The target is an RyR domain-containing protein from bacteria.

Target sequence: MAGNSLYEGIPNELLQCVEELAKHVHDMWAEEKKRQGWSYGLHRDDTKKTSPCLIPYEDLPDYEKDYDRVTAVETIKFLINNGYTITKK

Starting nanobody (VHH), numbered sequentially along the chain: DVQLVESGGGLVQPGGSLRLSCAASESDIIDYIMAWYRQGPGEQRELVAVITRFGIKLYADSVKGRFTISRDNAKNMVYLLMSNLRPEDTAVYYCNRGRAGPWGQGTQVTVSS

In silico complex, binder last:
Amino acid sequence: MAGNSLYEGIPNELLQCVEELAKHVHDMWAEEKKRQGWSYGLHRDDTKKTSPCLIPYEDLPDYEKDYDRVTAVETIKFLINNGYTITKK
Amino acid sequence: DVQLVESGGGLVQPGGSLRLSCAASESDIIDYIMAWYRQGPGEQRELVAVITRFGIKLYADSVKGRFTISRDNAKNMVYLLMSNLRPEDTAVYYCNRGRAGPWGQGTQVTVSS
């Protein structure tokens, strides 16, 4: 995301985790789509159940990755705002 | 197939306001993050505003304080209220759902004296 207002309030030690969580968000979405019978296709087609986003996270256009990053940041902020402390073991 | 149709663009003087609309068909938007992008002449498409499923709103620094994104899930609509418009806001504006939502034709906003 251009600009960094999305990451305000994220502890520095968790910034690397944001990208990893964003990838996990994508991977879980892709697993569910495949379970539903979706496969890769150049265009989204709900009848044929194809999506151009059924590719590895690393290969997604940056604007698609940004949707996953927003989800990751919102999840982390929710925990922090509800009084939890997040530490890596 | 989901379709997203943008409308509400036009010619407006600096300092003016416009409200853009994004109508979704074929699918609920309630479960999706929705966003507005814009593309100026000779420029790459850039993110303008995001609204999450939970109602958190995020803005590009260049529009913060002037633009407001909102959603009406019952009507399957997303809006972008643009205030205090500047010539540099001139662009084609697109909404997008992510997850391979198609890009529509967009709606042209031109800010010129």

All structures and binding effects described here come from computational predictions, and none has been measured.

## Candidate 1: F54->P and R99->K

Pairing F54->P in the binder's CDR2 with R99->K in CDR3 decreases predicted affinity. Proline replaces an aromatic ring and constrains the backbone, while lysine keeps arginine's positive charge. Neither this candidate nor the starting nanobody has a reliably modelled position on the target, so contacts cannot explain the loss. The starting sequence remains the working design.

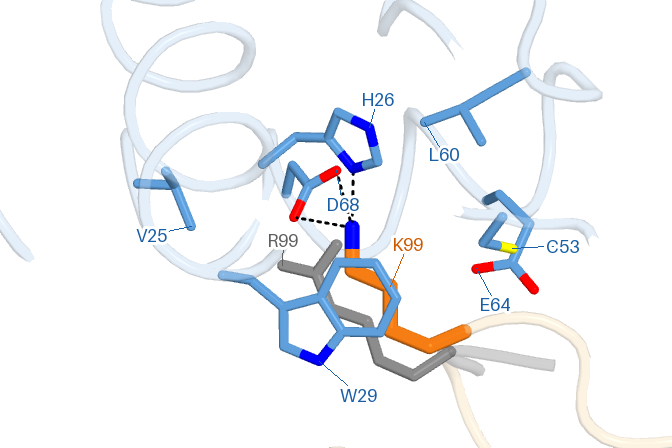
The R99->K swap near target H26, W29, E64 and D68, with the old side chain gray, the new one orange and target residues blue. Throughout, dashed lines are the polar contacts of just the one model drawn; the text follows the consensus of the predictions, so the two can differ.

## Candidate 2: R53->S

With R53->S in CDR2, the nanobody underperforms in silico. A long, charged side chain gives way to a short hydroxyl group, but the docking remains too uncertain to say what arginine contributes. R53 is retained.

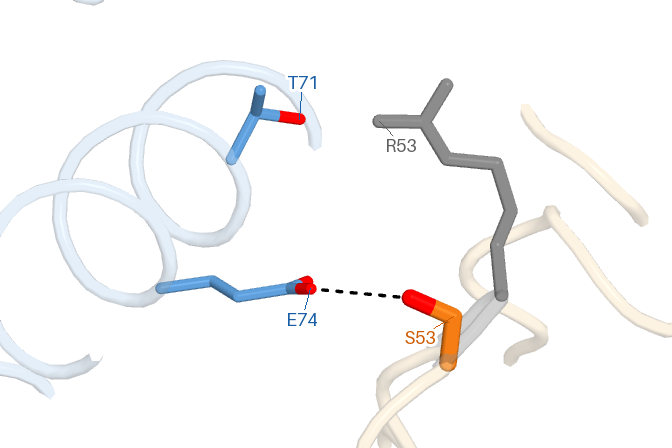
The R53->S swap, with target T71 and E74.

## Candidate 3: R99->F

Predicted affinity decreases when CDR3 receives R99->F. Phenylalanine offers a hydrophobic ring in place of a charge, yet no trustworthy binding mode emerges to show how that matters. The swap is dropped.

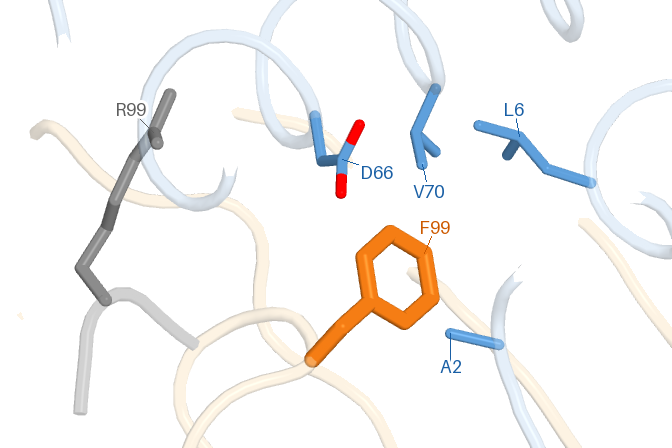
The R99->F swap, with the old binder overlaid on the new pose near target A2, L6, D66 and V70.

## Candidate 4: A100->I

The neighbouring CDR3 swap, A100->I, underperforms the working design in silico. It adds branched, nonpolar bulk without settling the nanobody on the target, and the cause of the decline is unclear. Alanine stays.

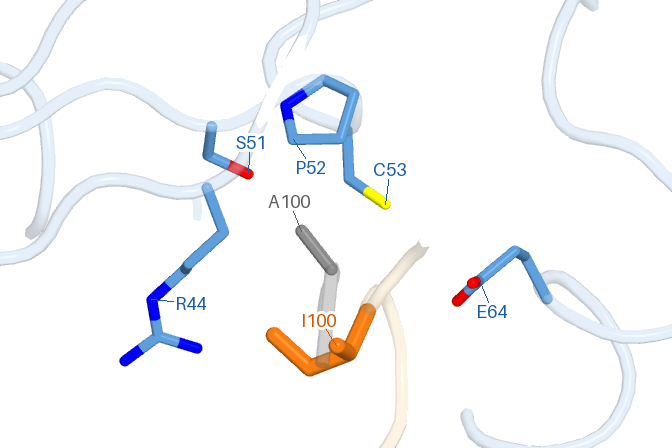
The A100->I swap among target R44, S51, P52, C53 and E64.

## Candidate 5: G98->L

G98->L, also in CDR3, lowers predicted affinity and is discarded. Replacing glycine restricts the shapes a loop can adopt, which could be the cost here, although the uncertain placement leaves that idea untested.

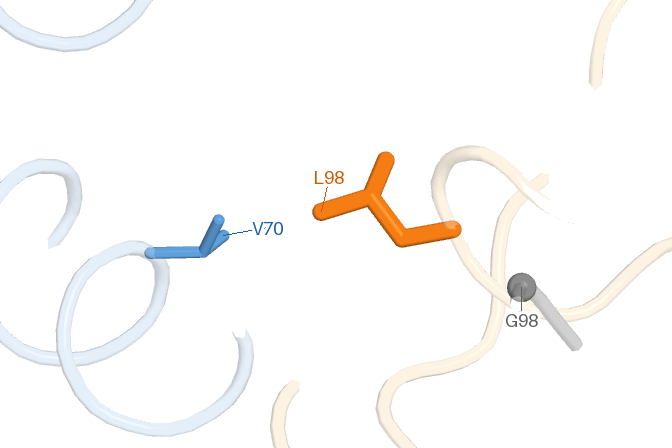
The G98->L swap near target V70, with the old binder overlaid on the new pose.

## Candidate 6: I33->A and F54->P

Combining I33->A in CDR1 with F54->P in CDR2 gives a candidate that underperforms in silico. Both swaps remove hydrophobic surface, and there is still no dependable interface to inspect. Proline at binder position 54 also appears in candidate 1, but each time with another swap, so its own effect is unknown. Neither change is kept.

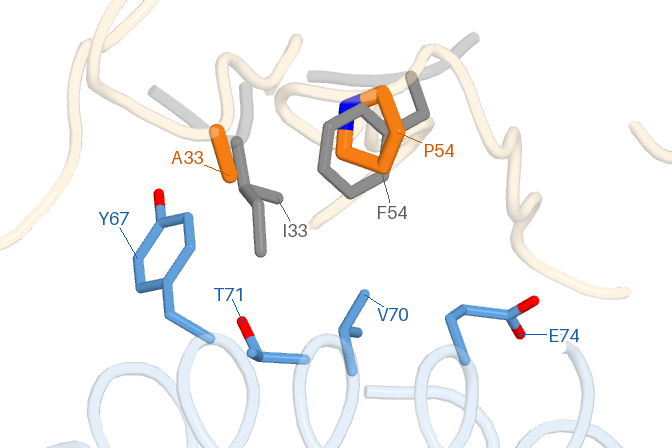
The I33->A and F54->P swaps, with target Y67, V70, T71 and E74.

## Candidate 7: F54->M and R97->T

Predicted affinity is essentially unchanged by F54->M in CDR2 together with R97->T in CDR3. The pair exchanges a ring for a flexible chain and removes a positive charge, but the binding mode stays unresolved. The starting sequence is still the working design.

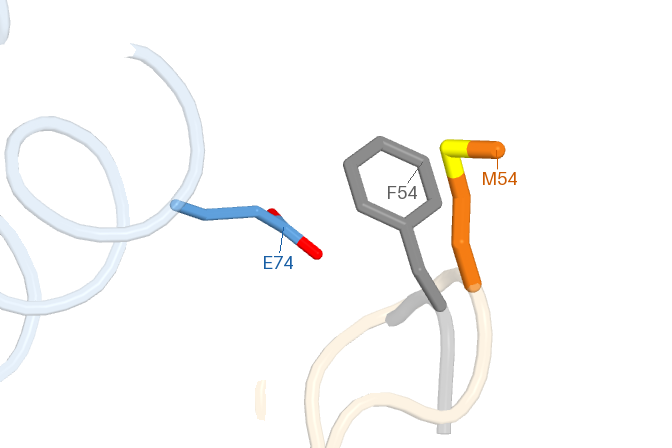
The F54->M swap, with target E74.

## Candidate 8: I33->M and I56->N

With I33->M in CDR1 and I56->N in CDR2, predicted affinity increases sharply. The nanobody now takes up a well-defined position against a helix of the target. Binder M33 lies against target Y67 and V70 and hydrogen-bonds to Y67 through its backbone, while binder N56 forms a hydrogen bond with target E74.

Both changes make chemical sense. Unbranched methionine may adapt to the helix surface more readily than isoleucine, and asparagine's amide can donate a hydrogen bond to a carboxylate, which isoleucine's side chain cannot. Because the swaps arrive together, the gain belongs to the pair, and both enter the working design.

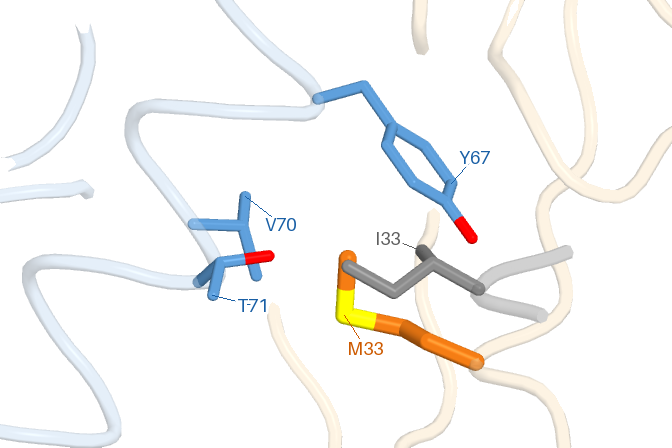
The I33->M swap, with target Y67, V70 and T71.

## Candidate 9: I29->V

Shortening a CDR1 side chain by I29->V decreases predicted affinity. Neither residue makes lasting contact with the target, and binder R99 even gains a backbone hydrogen bond to target R44, so the contacts do not account for the result. Isoleucine may help support the loop from within, and it is retained.

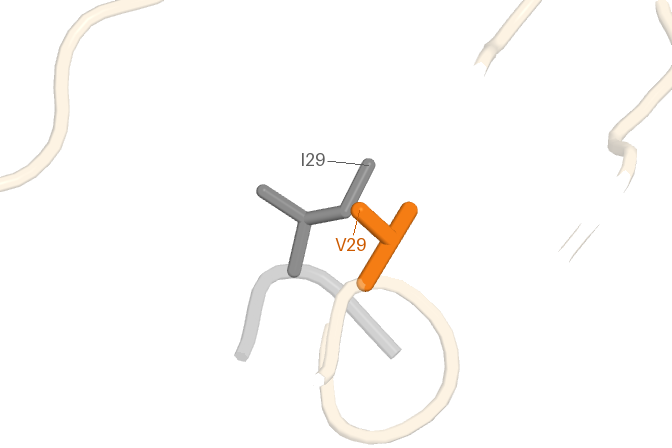
The I29->V swap, with no target residue near enough to be drawn.

## Candidate 10: R99->K

Made alone in the working design, R99->K outperforms it in silico. Arginine at this CDR3 position rests against target W29, forms a salt bridge with target D68 and hydrogen-bonds through its backbone to target E64. Lysine preserves these interactions and adds a hydrogen bond to target H26, although binder A100 loses touch with target P52.

Lysine's compact charged tip may fit between the histidine and the aspartate better than arginine's broad guanidinium group. The same swap is part of the unsuccessful candidate 1, but there it accompanies F54->P in a nanobody without a settled binding mode. K99 is carried forward.

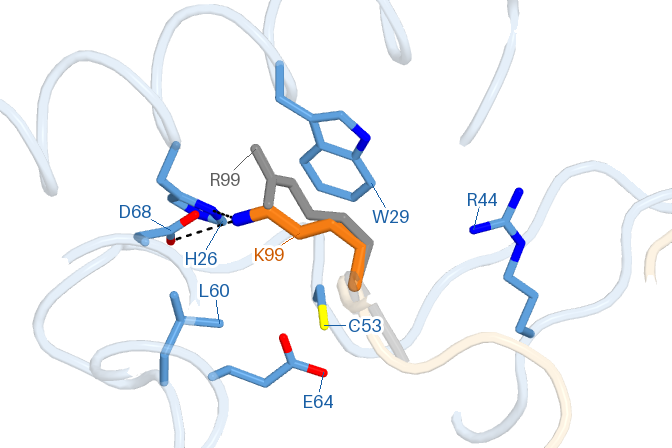
The R99->K swap, with target residues including H26, W29, E64 and D68.

## Candidate 11: L58->Y

Predicted affinity increases with L58->Y in CDR2. Leucine touches target V70 and E74. Tyrosine keeps those contacts, extends to target M1, L6 and V73, and hydrogen-bonds to E74. Nearby, binder T52 gains a hydrogen bond to E74, binder N56 settles against that same glutamate, and framework L47 meets target Y63.

Tyrosine seems suited to this mixed surface because its ring can cover the nonpolar patch between the target's N-terminus and the helix while its hydroxyl serves the acidic edge. Y58 joins the working design.

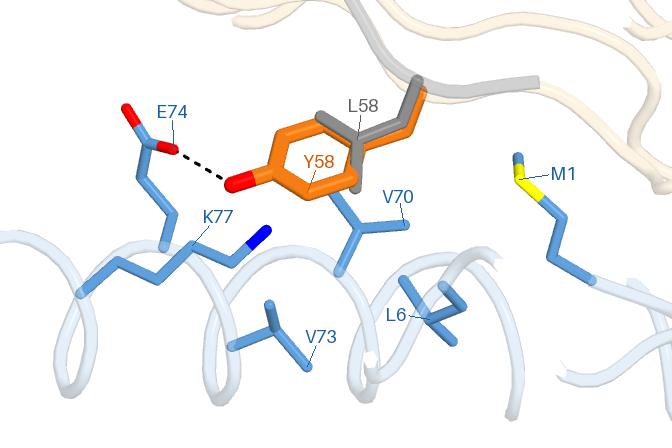
The L58->Y swap among target M1, L6, V70, V73, E74 and K77.

## Candidate 12: N56->H

The CDR2 swap N56->H leaves predicted affinity about where it was. Histidine, like asparagine, sits against target E74 and hydrogen-bonds to it, which suggests that either polar side chain can fill this role. Binder T52 loses its own hydrogen bond to E74 at no evident net cost. With nothing gained, N56 stays.

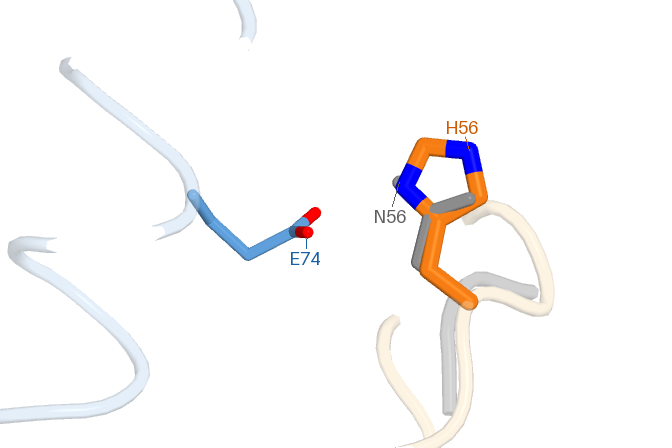
The N56->H swap, with target E74.

## Candidate 13: V50->I

The candidate carrying V50->I in CDR2 underperforms in silico. Valine contacts target M1 and V70, whereas isoleucine contacts D66 and V70. Binder M33 loses its backbone hydrogen bond to target Y67, and binder L47 parts from target M1 and Y63.

New hydrogen bonds, from binder Y37 to the backbone of target Y63 and from binder N96 to target Y67, do not make up the difference. Such a wide rearrangement from one added methylene group suggests a tight space in which extra bulk shifts the whole interface. V50 is retained.

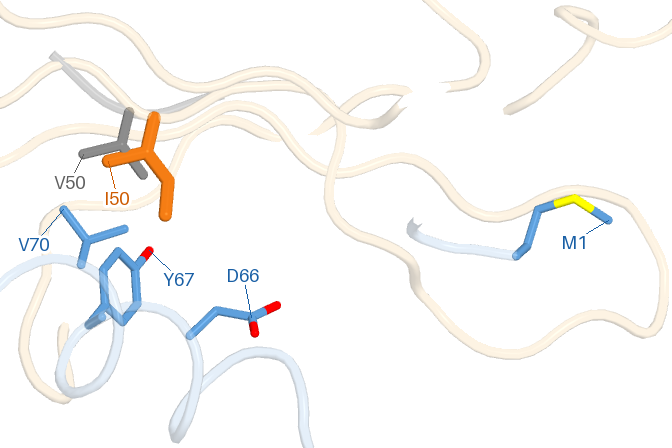
The V50->I swap, with target M1, D66, Y67 and V70.

## Candidate 14: T52->Q and G98->S

Predicted affinity decreases steeply when T52->Q in CDR2 is combined with G98->S in CDR3. Glutamine still touches target E74 but lacks threonine's hydrogen bond to it. Where glycine only grazes target Y67, serine hydrogen-bonds to target R44. Binder K99 and A100 both reach target C53, and K99 also meets Y67.

Meanwhile, binder M33 loses its backbone hydrogen bond to Y67 and its contact with target V70, and binder A35 separates from Y67. The nanobody appears to trade its hold on the helix for less useful contacts with a target loop. The missing T52 hydrogen bond is unlikely to be the whole explanation, since candidate 12 tolerates its loss. The two swaps cannot be judged separately, and both are dropped.

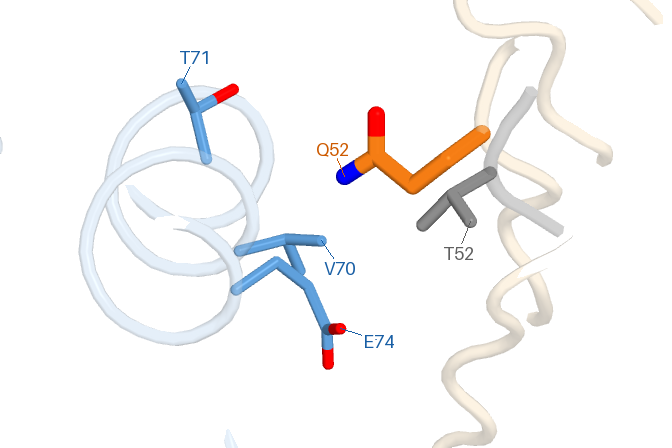
The T52->Q swap, with target V70, T71 and E74.

## Candidate 15: F54->I and Y58->H

Together, the CDR2 swaps F54->I and Y58->H perform on a par with the working design in silico. Phenylalanine only brushes target E74, and isoleucine has no persistent contact. Histidine at position 58 keeps tyrosine's contacts with target M1, L6, V70 and E74, including the hydrogen bond to E74, but does not reach V73. Binder T52 again loses its hydrogen bond.

A smaller ring with a polar group thus appears able to do much of tyrosine's work, though the two swaps could offset each other. Neither is adopted.

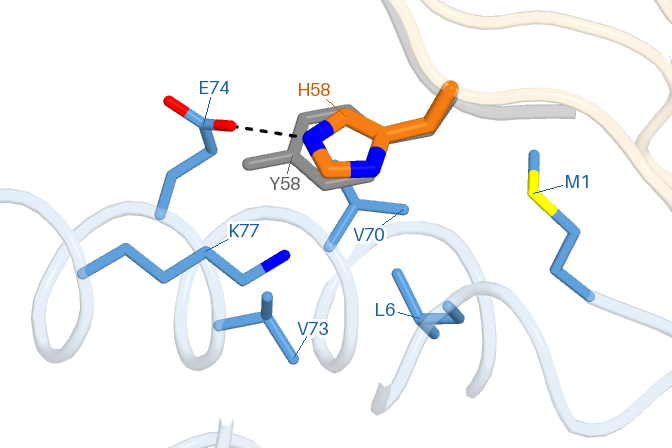
The Y58->H swap among target M1, L6, V70, V73, E74 and K77.

## Candidate 16: G101->A

G101->A in CDR3 makes no appreciable difference to predicted affinity. Glycine and alanine both only skim target R44, so the added methyl group seems to find little to engage or obstruct. The working design keeps G101.

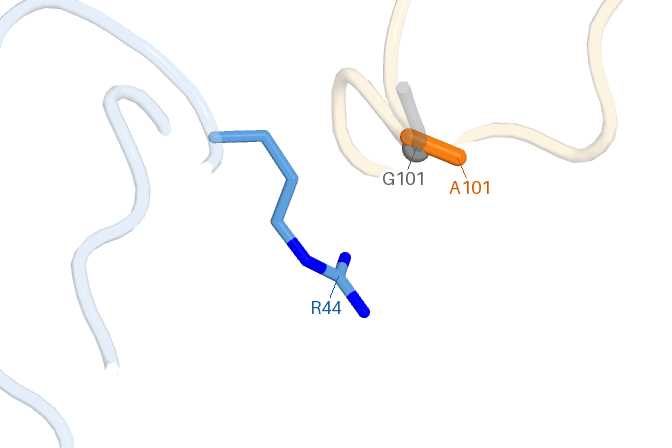
The G101->A swap, with target R44.

## What the predictions favor

The best design overall is candidate 11, which carries I33->M, I56->N, L58->Y and R99->K. It far outperforms the starting nanobody in silico, and its interface is modelled with confidence.

Final sequence: DVQLVESGGGLVQPGGSLRLSCAASESDIIDYMMAWYRQGPGEQRELVAVITRFGNKYYADSVKGRFTISRDNAKNMVYLLMSNLRPEDTAVYYCNRGKAGPWGQGTQVTVSS

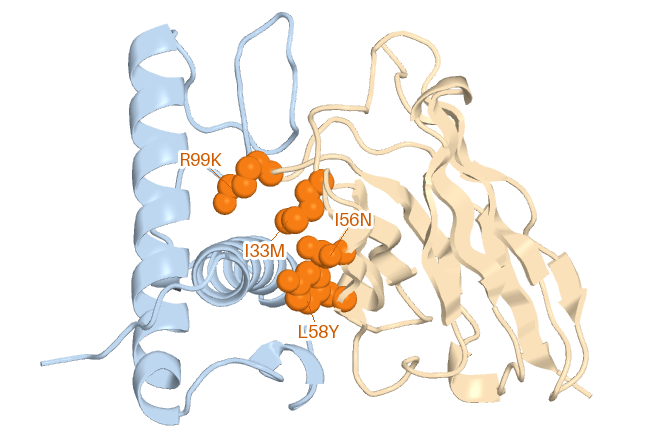
The whole final complex, with the target pale blue, the binder pale orange and side chains that differ from the start as orange spheres.

The predictions favor a binder that covers the target helix from Y63 to E74. Target Y67 and V70 call for closely fitting nonpolar side chains, supplied by binder M33, A35, L47 and V50, while framework Y37, R45, L47 and W103 surround target Y63. Target E74 suits hydrogen-bond donors: asparagine or histidine at binder position 56, and a polar ring at 58, where tyrosine also covers target M1, L6 and V73.

On one flank, a positive charge at binder position 99, preferably lysine, pairs with target D68 beside H26 and W29. On the other, binder Y59 and D61 hydrogen-bond to the target's N-terminal segment and binder K64 forms a salt bridge with target E8, although no swap tests these positions.

The predictions argue against extra bulk at binder position 50, shortening I29, and combining Q52 with S98. Above all, they favor preserving the fit of binder M33 against target Y67, since both candidates that lose its backbone hydrogen bond have lower predicted affinity despite gaining contacts elsewhere.